Client: The target is single-stranded DNA-binding protein from Mollicutes: MNLVNIIGQLEGDATVTYTSKDGEKKLYKFVVKVPKPYKSKEVDSLDYINIKAWSNAVDDEFLLHDQAVVGIEGRIQSFTSNNDLTNIRNEIFANRILYLN

The starting nanobody, numbered sequentially along its chain, is: QVQLQESGGGLVQPGGSLRLSCAASGFLIKDNDMNWVRQAPEKGLEWVSAINIIFPKTYYKDSVKGRFTVSRDNAKNTLYLQMNSLKPEDAAQYYCAKLLYVDGKASAYRGQGTQVTVSS

Backbone model:
Amino acid sequence: MNLVNIIGQLEGDATVTYTSKDGEKKLYKFVVKVPKPYKSKEVDSLDYINIKAWSNAVDDEFLLHDQAVVGIEGRIQSFTSNNDLTNIRNEIFANRILYLN
Amino acid sequence: QVQLQESGGGLVQPGGSLRLSCAASGFLIKDNDMNWVRQAPEKGLEWVSAINIIFPKTYYKDSVKGRFTVSRDNAKNTLYLQMNSLKPEDAAQYYCAKLLYVDGKASAYRGQGTQVTVSS
Repeated sequence: MNLVNIIGQLEGDATVTYTSKDGEKKLYKFVVKVPKPYKSKEVDSLDYINIKAWSNAVDDEFLLHDQAVVGIEGRIQSFTSNNDLTNIRNEIFANRILYLN
Repeated sequence: QVQLQESGGGLVQPGGSLRLSCAASGFLIKDNDMNWVRQAPEKGLEWVSAINIIFPKTYYKDSVKGRFTVSRDNAKNTLYLQMNSLKPEDAAQYYCAKLLYVDGKASAYRGQGTQVTVSS
């Protein structure tokens, strides 16, 4: 099972990073800040999490404005080049966005 | 049914103040996150300020921080935006807005708006 659930608040507006040639599909990118469950003097109190979402998961792009509150239901995807496990990059893709404000 | 009615706009000089009001019906302001948004001529909607319930704070676009204050009066079911030190770039049609779900789709529902004009 690969499932992620996050509730947090946007830092900045969502932006479009890709648009298909016919304009039917857009890829949105945004950052969600989430309070850490623990206190630490050496690190920030917030996690800043990169989210990507296809336009079919975005009801209204205006709702993804700075400081908007959202719930994210999605998955972690990884990217590796030539099975090089020393340089794995993970990202979160939203399957569903719950608008909370 | 949900209704929002904005008022309190007008003409002010740069550096002046205005207080906008948003009368709500069909729901309770105290139970909902509320937003102020604005639209200048030939521009898109711009988010300005929020008063949130889940994250119980007020939030502001950087360009209005320290000059604008969002508040509410739950007894009157009314949202307010106090605008101080107004600048020409603040001139716009101002709307209050709330999240509305219809058939599982979310949108930012808003009233008719109130015009703010800043000129000498």

Consultant: Every structure and binding outcome here is computed, not measured.

Client: The first mutant is S107I, in the binder's CDR3. The serine only grazes target D60 and L63. What happens?

Consultant: Predicted binding is weaker. No reliable pose emerges, so the contacts cannot say why.

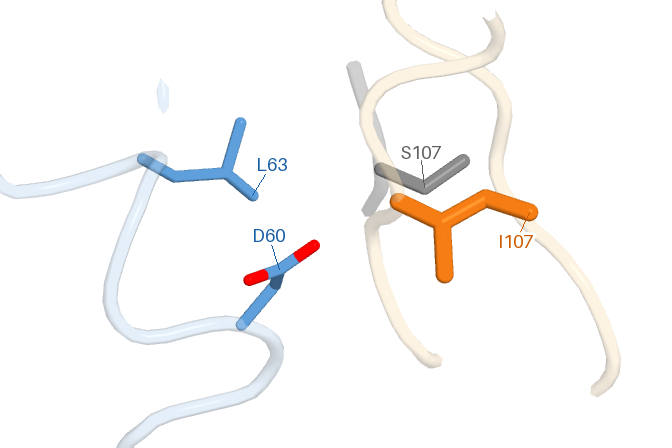
S107I is shown with target D60 and L63, with the old side chain gray, the new one orange and target residues blue. Each close-up shows one of several predicted models, with close polar atoms joined by dashes; only those that persist from model to model count as bonds in the text.

Client: And A106W? This CDR3 alanine lies against target D59 and Y99, and its backbone hydrogen-bonds to D59.

Consultant: A large predicted loss. The binder cannot be placed with confidence; tryptophan is probably too bulky for such a close approach.

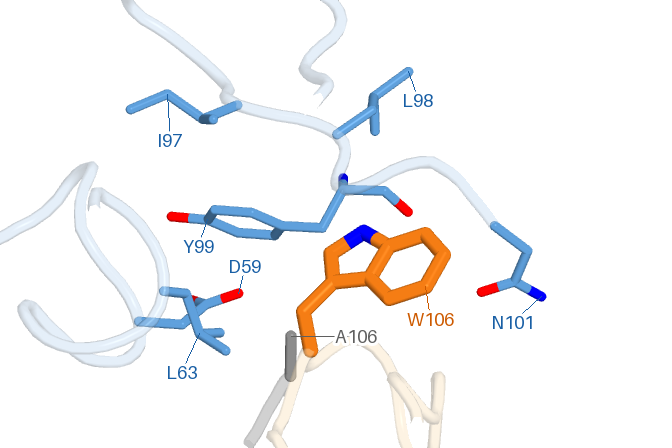
A106W is shown with target D59, L63 and Y99.

Client: What about Y101L, where the CDR3 tyrosine hydrogen-bonds to the backbone of target Y99?

Consultant: The calculation strongly disfavors it and gives no dependable pose. Leucine has neither the ring nor the hydroxyl, so losing that bond is a plausible cause.

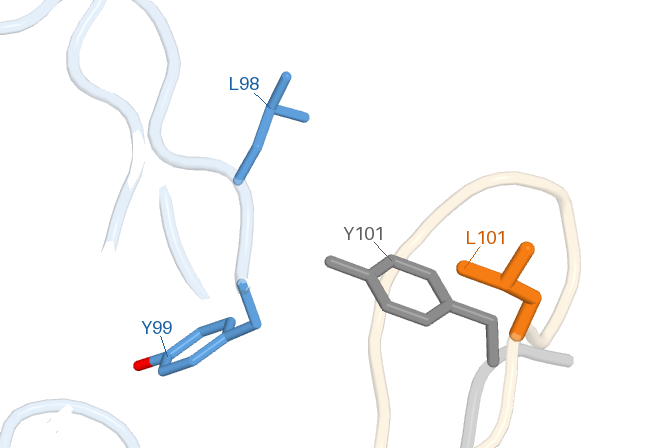
Y101L is shown with target L98 and Y99.

Client: F55S changes a CDR2 phenylalanine that just brushes target V69. How does it fare?

Consultant: It underperforms badly in silico, with no convincing pose. The ring may supply more hydrophobic cover or loop support than its light contact suggests.

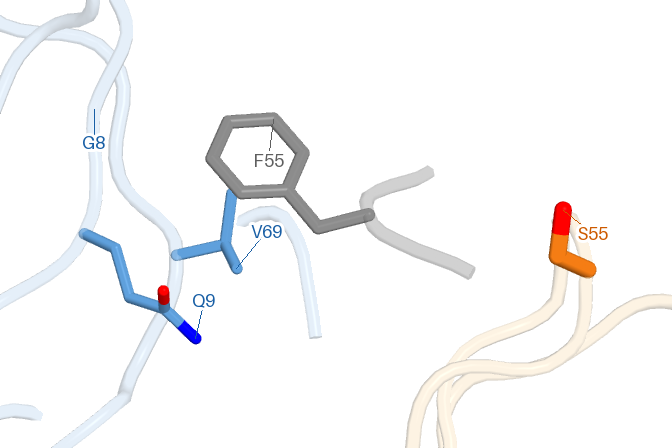
F55S is laid onto the earlier design's pose, with target G8, Q9 and V69.

Client: In CDR1, D33 rests against target N101. What does D33S do?

Consultant: It brings a large predicted gain and becomes the best design so far. Serine only skims target L100 and N101, while binder N52 and I54 now meet target V69. N101 ends the target chain, so removing a negative charge near its terminal carboxylate may help, and the smaller side chain may let CDR2 settle closer.

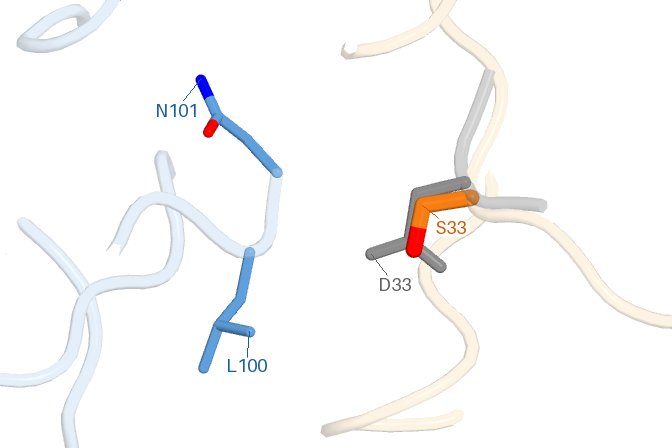
D33S is shown with target L100 and N101.

Client: Building on that, what if S33F replaces the serine skimming target L100 and N101?

Consultant: Predicted binding is far weaker, and the pose is uncertain. There is probably too little room for a ring beside the target's chain end.

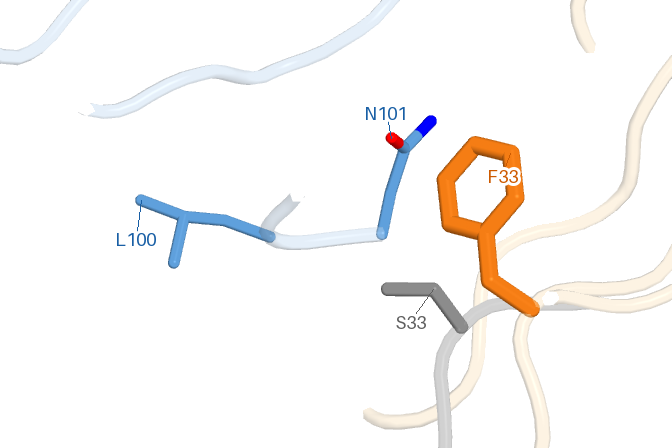
S33F is shown with target L100 and N101.

Client: Binder L99, in CDR3, contacts target L63 and Y99. How about L99R?

Consultant: The predicted effect is about neutral, so leucine stays. Arginine keeps both contacts and hydrogen-bonds to the backbone of target Y99. Binder S33 and A108 also gain hydrogen bonds, to target L100 and D60 respectively. Arginine's hydrocarbon stem may stand in for leucine, while the cost of burying its charge offsets the new bonds.

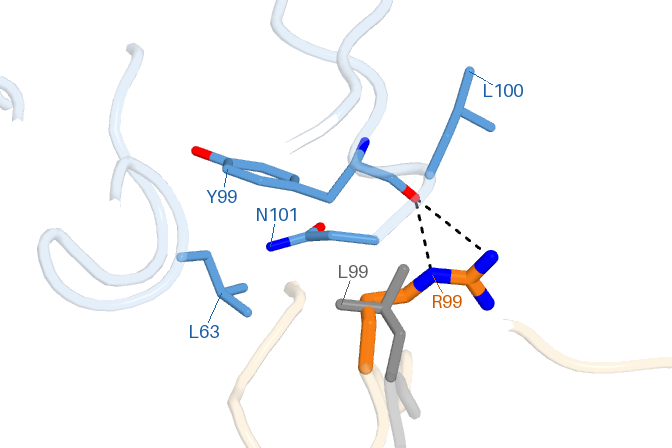
L99R is shown with target L63, Y99 and L100.

Client: And N52M, at the CDR2 asparagine that sits against target V69?

Consultant: The predicted effect is strongly negative. Methionine still reaches V69, but binder I54 loses that contact and F55 leaves target G8 and Q9. The longer side chain seems to push its neighbors off the surface.

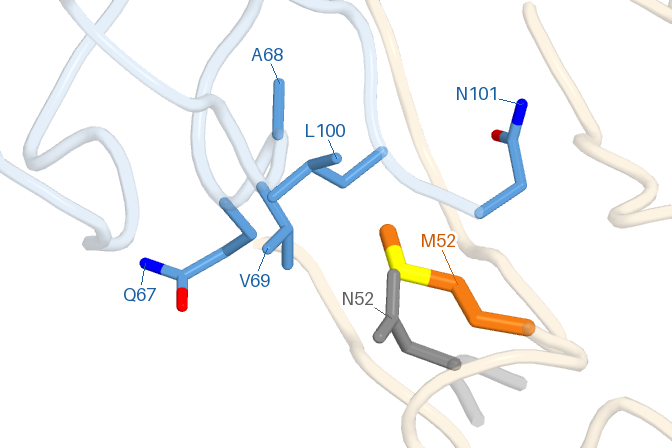
N52M is shown with target Q67, V69 and L100.

Client: What if that asparagine next to V69 becomes aromatic, with N52F?

Consultant: It is heavily disfavored by the calculation. The ring touches target Q67, V69 and N101, yet binder F55 again leaves G8 and Q9, and binder Y101 no longer lies against target Y99. Bulk here apparently buys local contact at the expense of the wider fit.

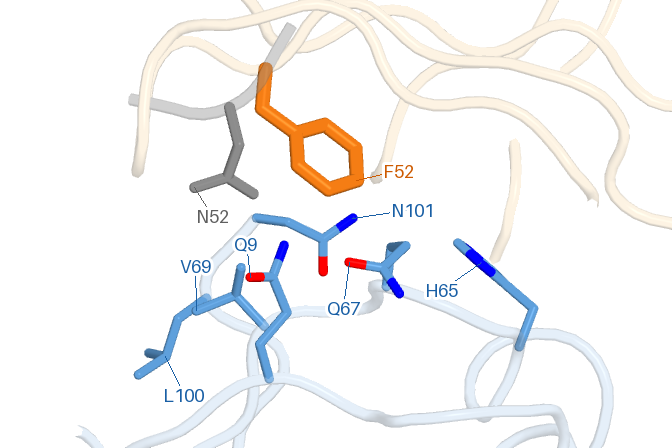
N52F is shown with target Q67, V69 and N101.

Client: Nearby, binder I54 also leans on target V69. What comes of I54W?

Consultant: Predicted binding is essentially unchanged, and isoleucine is kept. Tryptophan rests on target L100 and hydrogen-bonds to its backbone, perhaps trading one contact for another of similar worth.

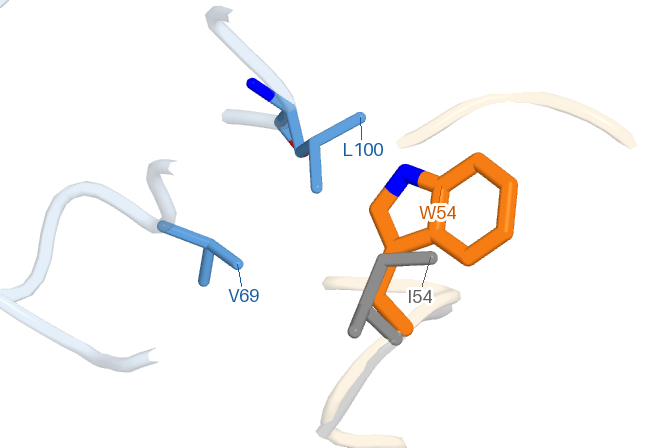
I54W is shown with target V69 and L100.

Client: Y59N swaps a CDR2 tyrosine lying across target Q9 and Q67. What is the result?

Consultant: It underperforms in silico. Asparagine retains only Q67. Binder P56 picks up Q9, and S33 and N52 engage target N101, but N52 loses V69 and F55 loses G8 and Q9. The broad tyrosine ring likely helps seat the whole loop.

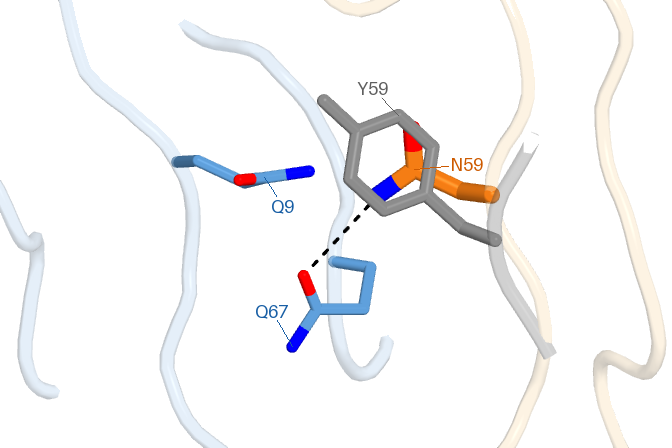
Y59N is shown with target Q9 and Q67.

Client: What about A108M, where the CDR3 alanine touches target F62?

Consultant: The calculation has no real preference, so alanine remains. Methionine keeps F62 and extends to target L63 and N101. There seems to be room, though pinning down a flexible side chain may cancel the benefit.

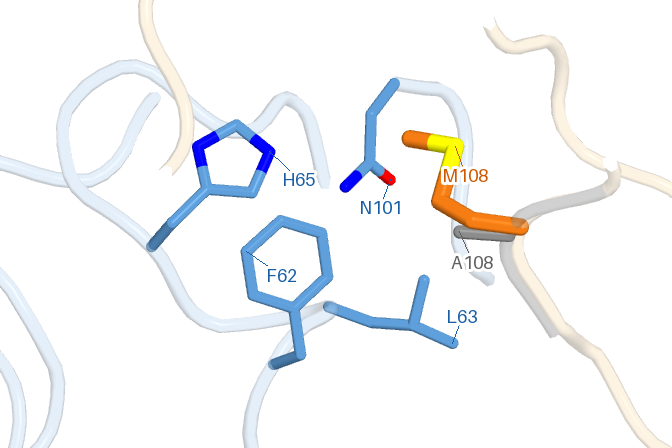
A108M is shown with target F62, L63 and N101.

Client: Back at the binder leucine against target L63 and Y99, how does L99D do?

Consultant: The predicted loss is large. Aspartate gives up both contacts and hardly reaches target N101. Binder Y101 trades its hydrogen bond to the target Y99 backbone for one to D59, while binder A106 loses its bond to D59. A short, charged side chain probably suits this hydrophobic patch poorly and unsettles CDR3.

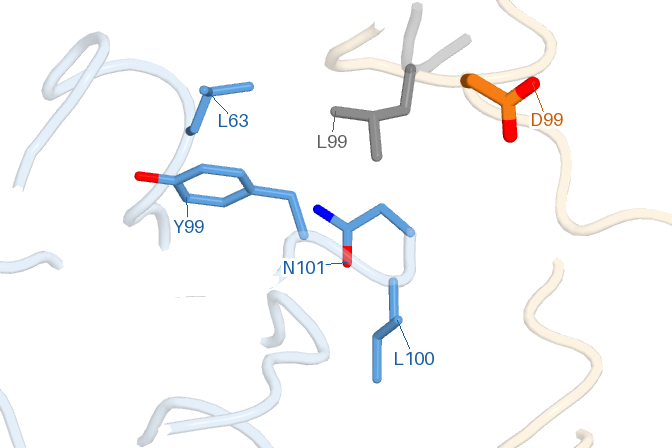
L99D is shown with target L63, Y99 and N101.

Client: And S33N, at the serine lightly touching target L100 and N101?

Consultant: Predicted binding is weaker. Asparagine hydrogen-bonds to the L100 backbone and contacts N101, but binder I54 comes off target V69. Since asparagine is uncharged, this suggests that size itself matters here.

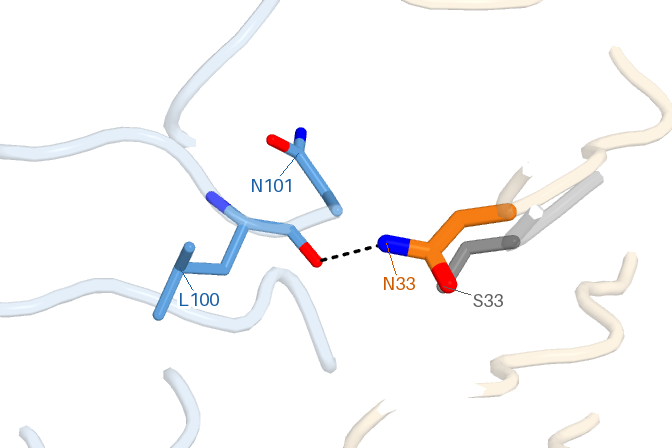
S33N is shown with target L100 and N101.

Client: Binder A106 now rests on target Y99, with its backbone still bonded to D59. What does A106V do?

Consultant: It underperforms by a wide margin in silico. Valine touches target D59, L63 and Y99, but the backbone bond disappears and binder L99 loses L63. Taken with the tryptophan mutant, this implies very little spare room.

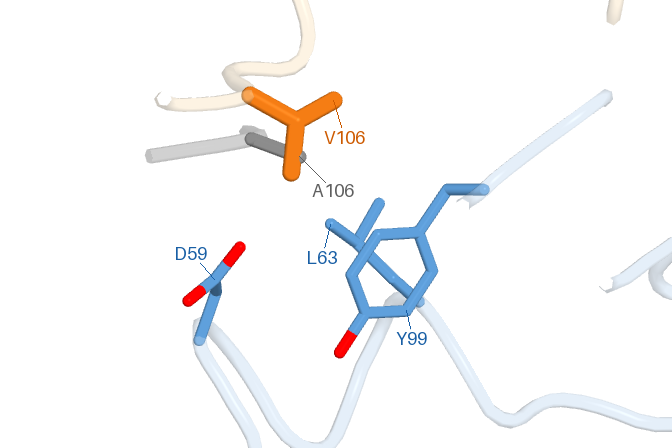
A106V is shown with target D59, L63 and Y99.

Client: How about L99V, shortening the leucine that contacts target L63 and Y99?

Consultant: It outperforms the best design so far in silico and is carried forward. Valine keeps target Y99 and exchanges L63 for N101, while binder Y101 loses its packing against Y99. A compact hydrophobic residue may fit more easily, though the contacts alone do not explain the gain.

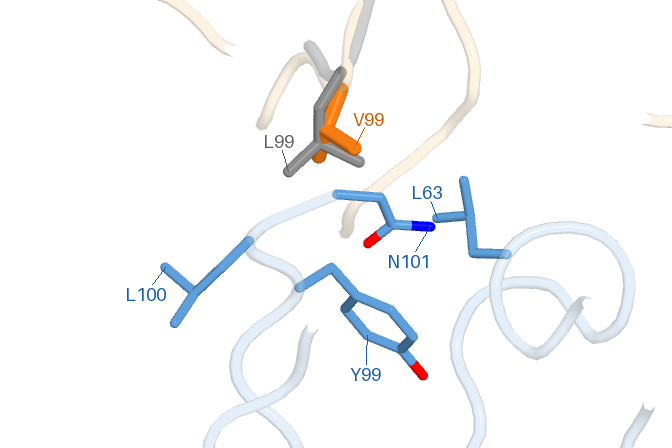
L99V is shown with target L63, Y99 and N101.

Client: On that background, what about G104L? This CDR3 glycine makes only glancing contact with target D59.

Consultant: Predicted binding is much weaker. Leucine reaches target R96 and I97, and new hydrogen bonds form elsewhere, but binder V99 loses target N101 and binder A106 loses its packing against D59 and Y99. Glycine may allow a loop shape that leucine distorts.

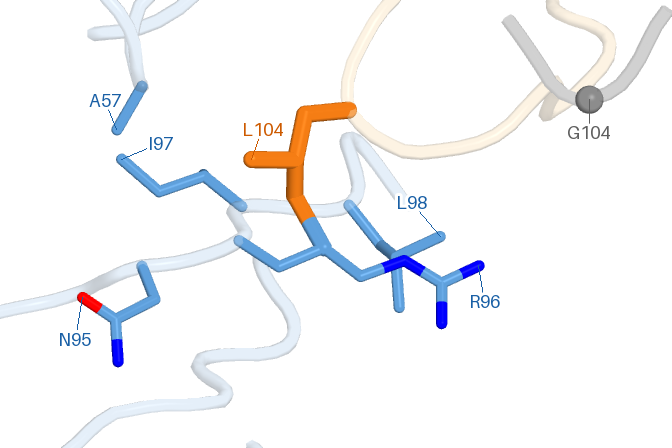
G104L is shown with the old binder laid onto the new pose, beside target R96 and I97.

Client: Which design ranks highest overall?

Consultant: The one carrying D33S and L99V, with a confidently modelled interface and far stronger predicted binding than the start: QVQLQESGGGLVQPGGSLRLSCAASGFLIKDNSMNWVRQAPEKGLEWVSAINIIFPKTYYKDSVKGRFTVSRDNAKNTLYLQMNSLKPEDAAQYYCAKVLYVDGKASAYRGQGTQVTVSS

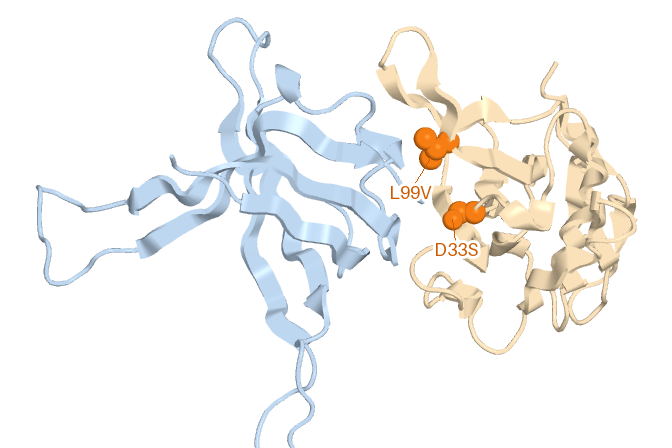
The whole final complex is shown with the target pale blue, the binder pale orange and the D33S and L99V side chains as orange spheres.

Client: So what does this target want from a binder?

Consultant: In the model, target F62 sits on a helix, covered by binder A108 and the framework residues V37, L45 and W47, though no mutant probes those three. In CDR2, the predictions favor aromatic F55 and Y59 over the target strands around Q9, and a compact N52 against V69. Position 54 accepts isoleucine or tryptophan.

Near the target's chain end, they favor a small, uncharged serine at binder position 33, bonded to the target L100 backbone, with binder N35 bonded to the N101 backbone. In CDR3, they favor valine at 99, tyrosine at 101 for its bond to the target Y99 backbone, glycine at 104, alanine at 106 beside target D59, and serine at 107.

They disfavor aspartate at binder positions 33 and 99, and added bulk at 33, 52, 104 and 106. Extra contact at one residue brings no predicted gain when it pulls neighboring residues off the target.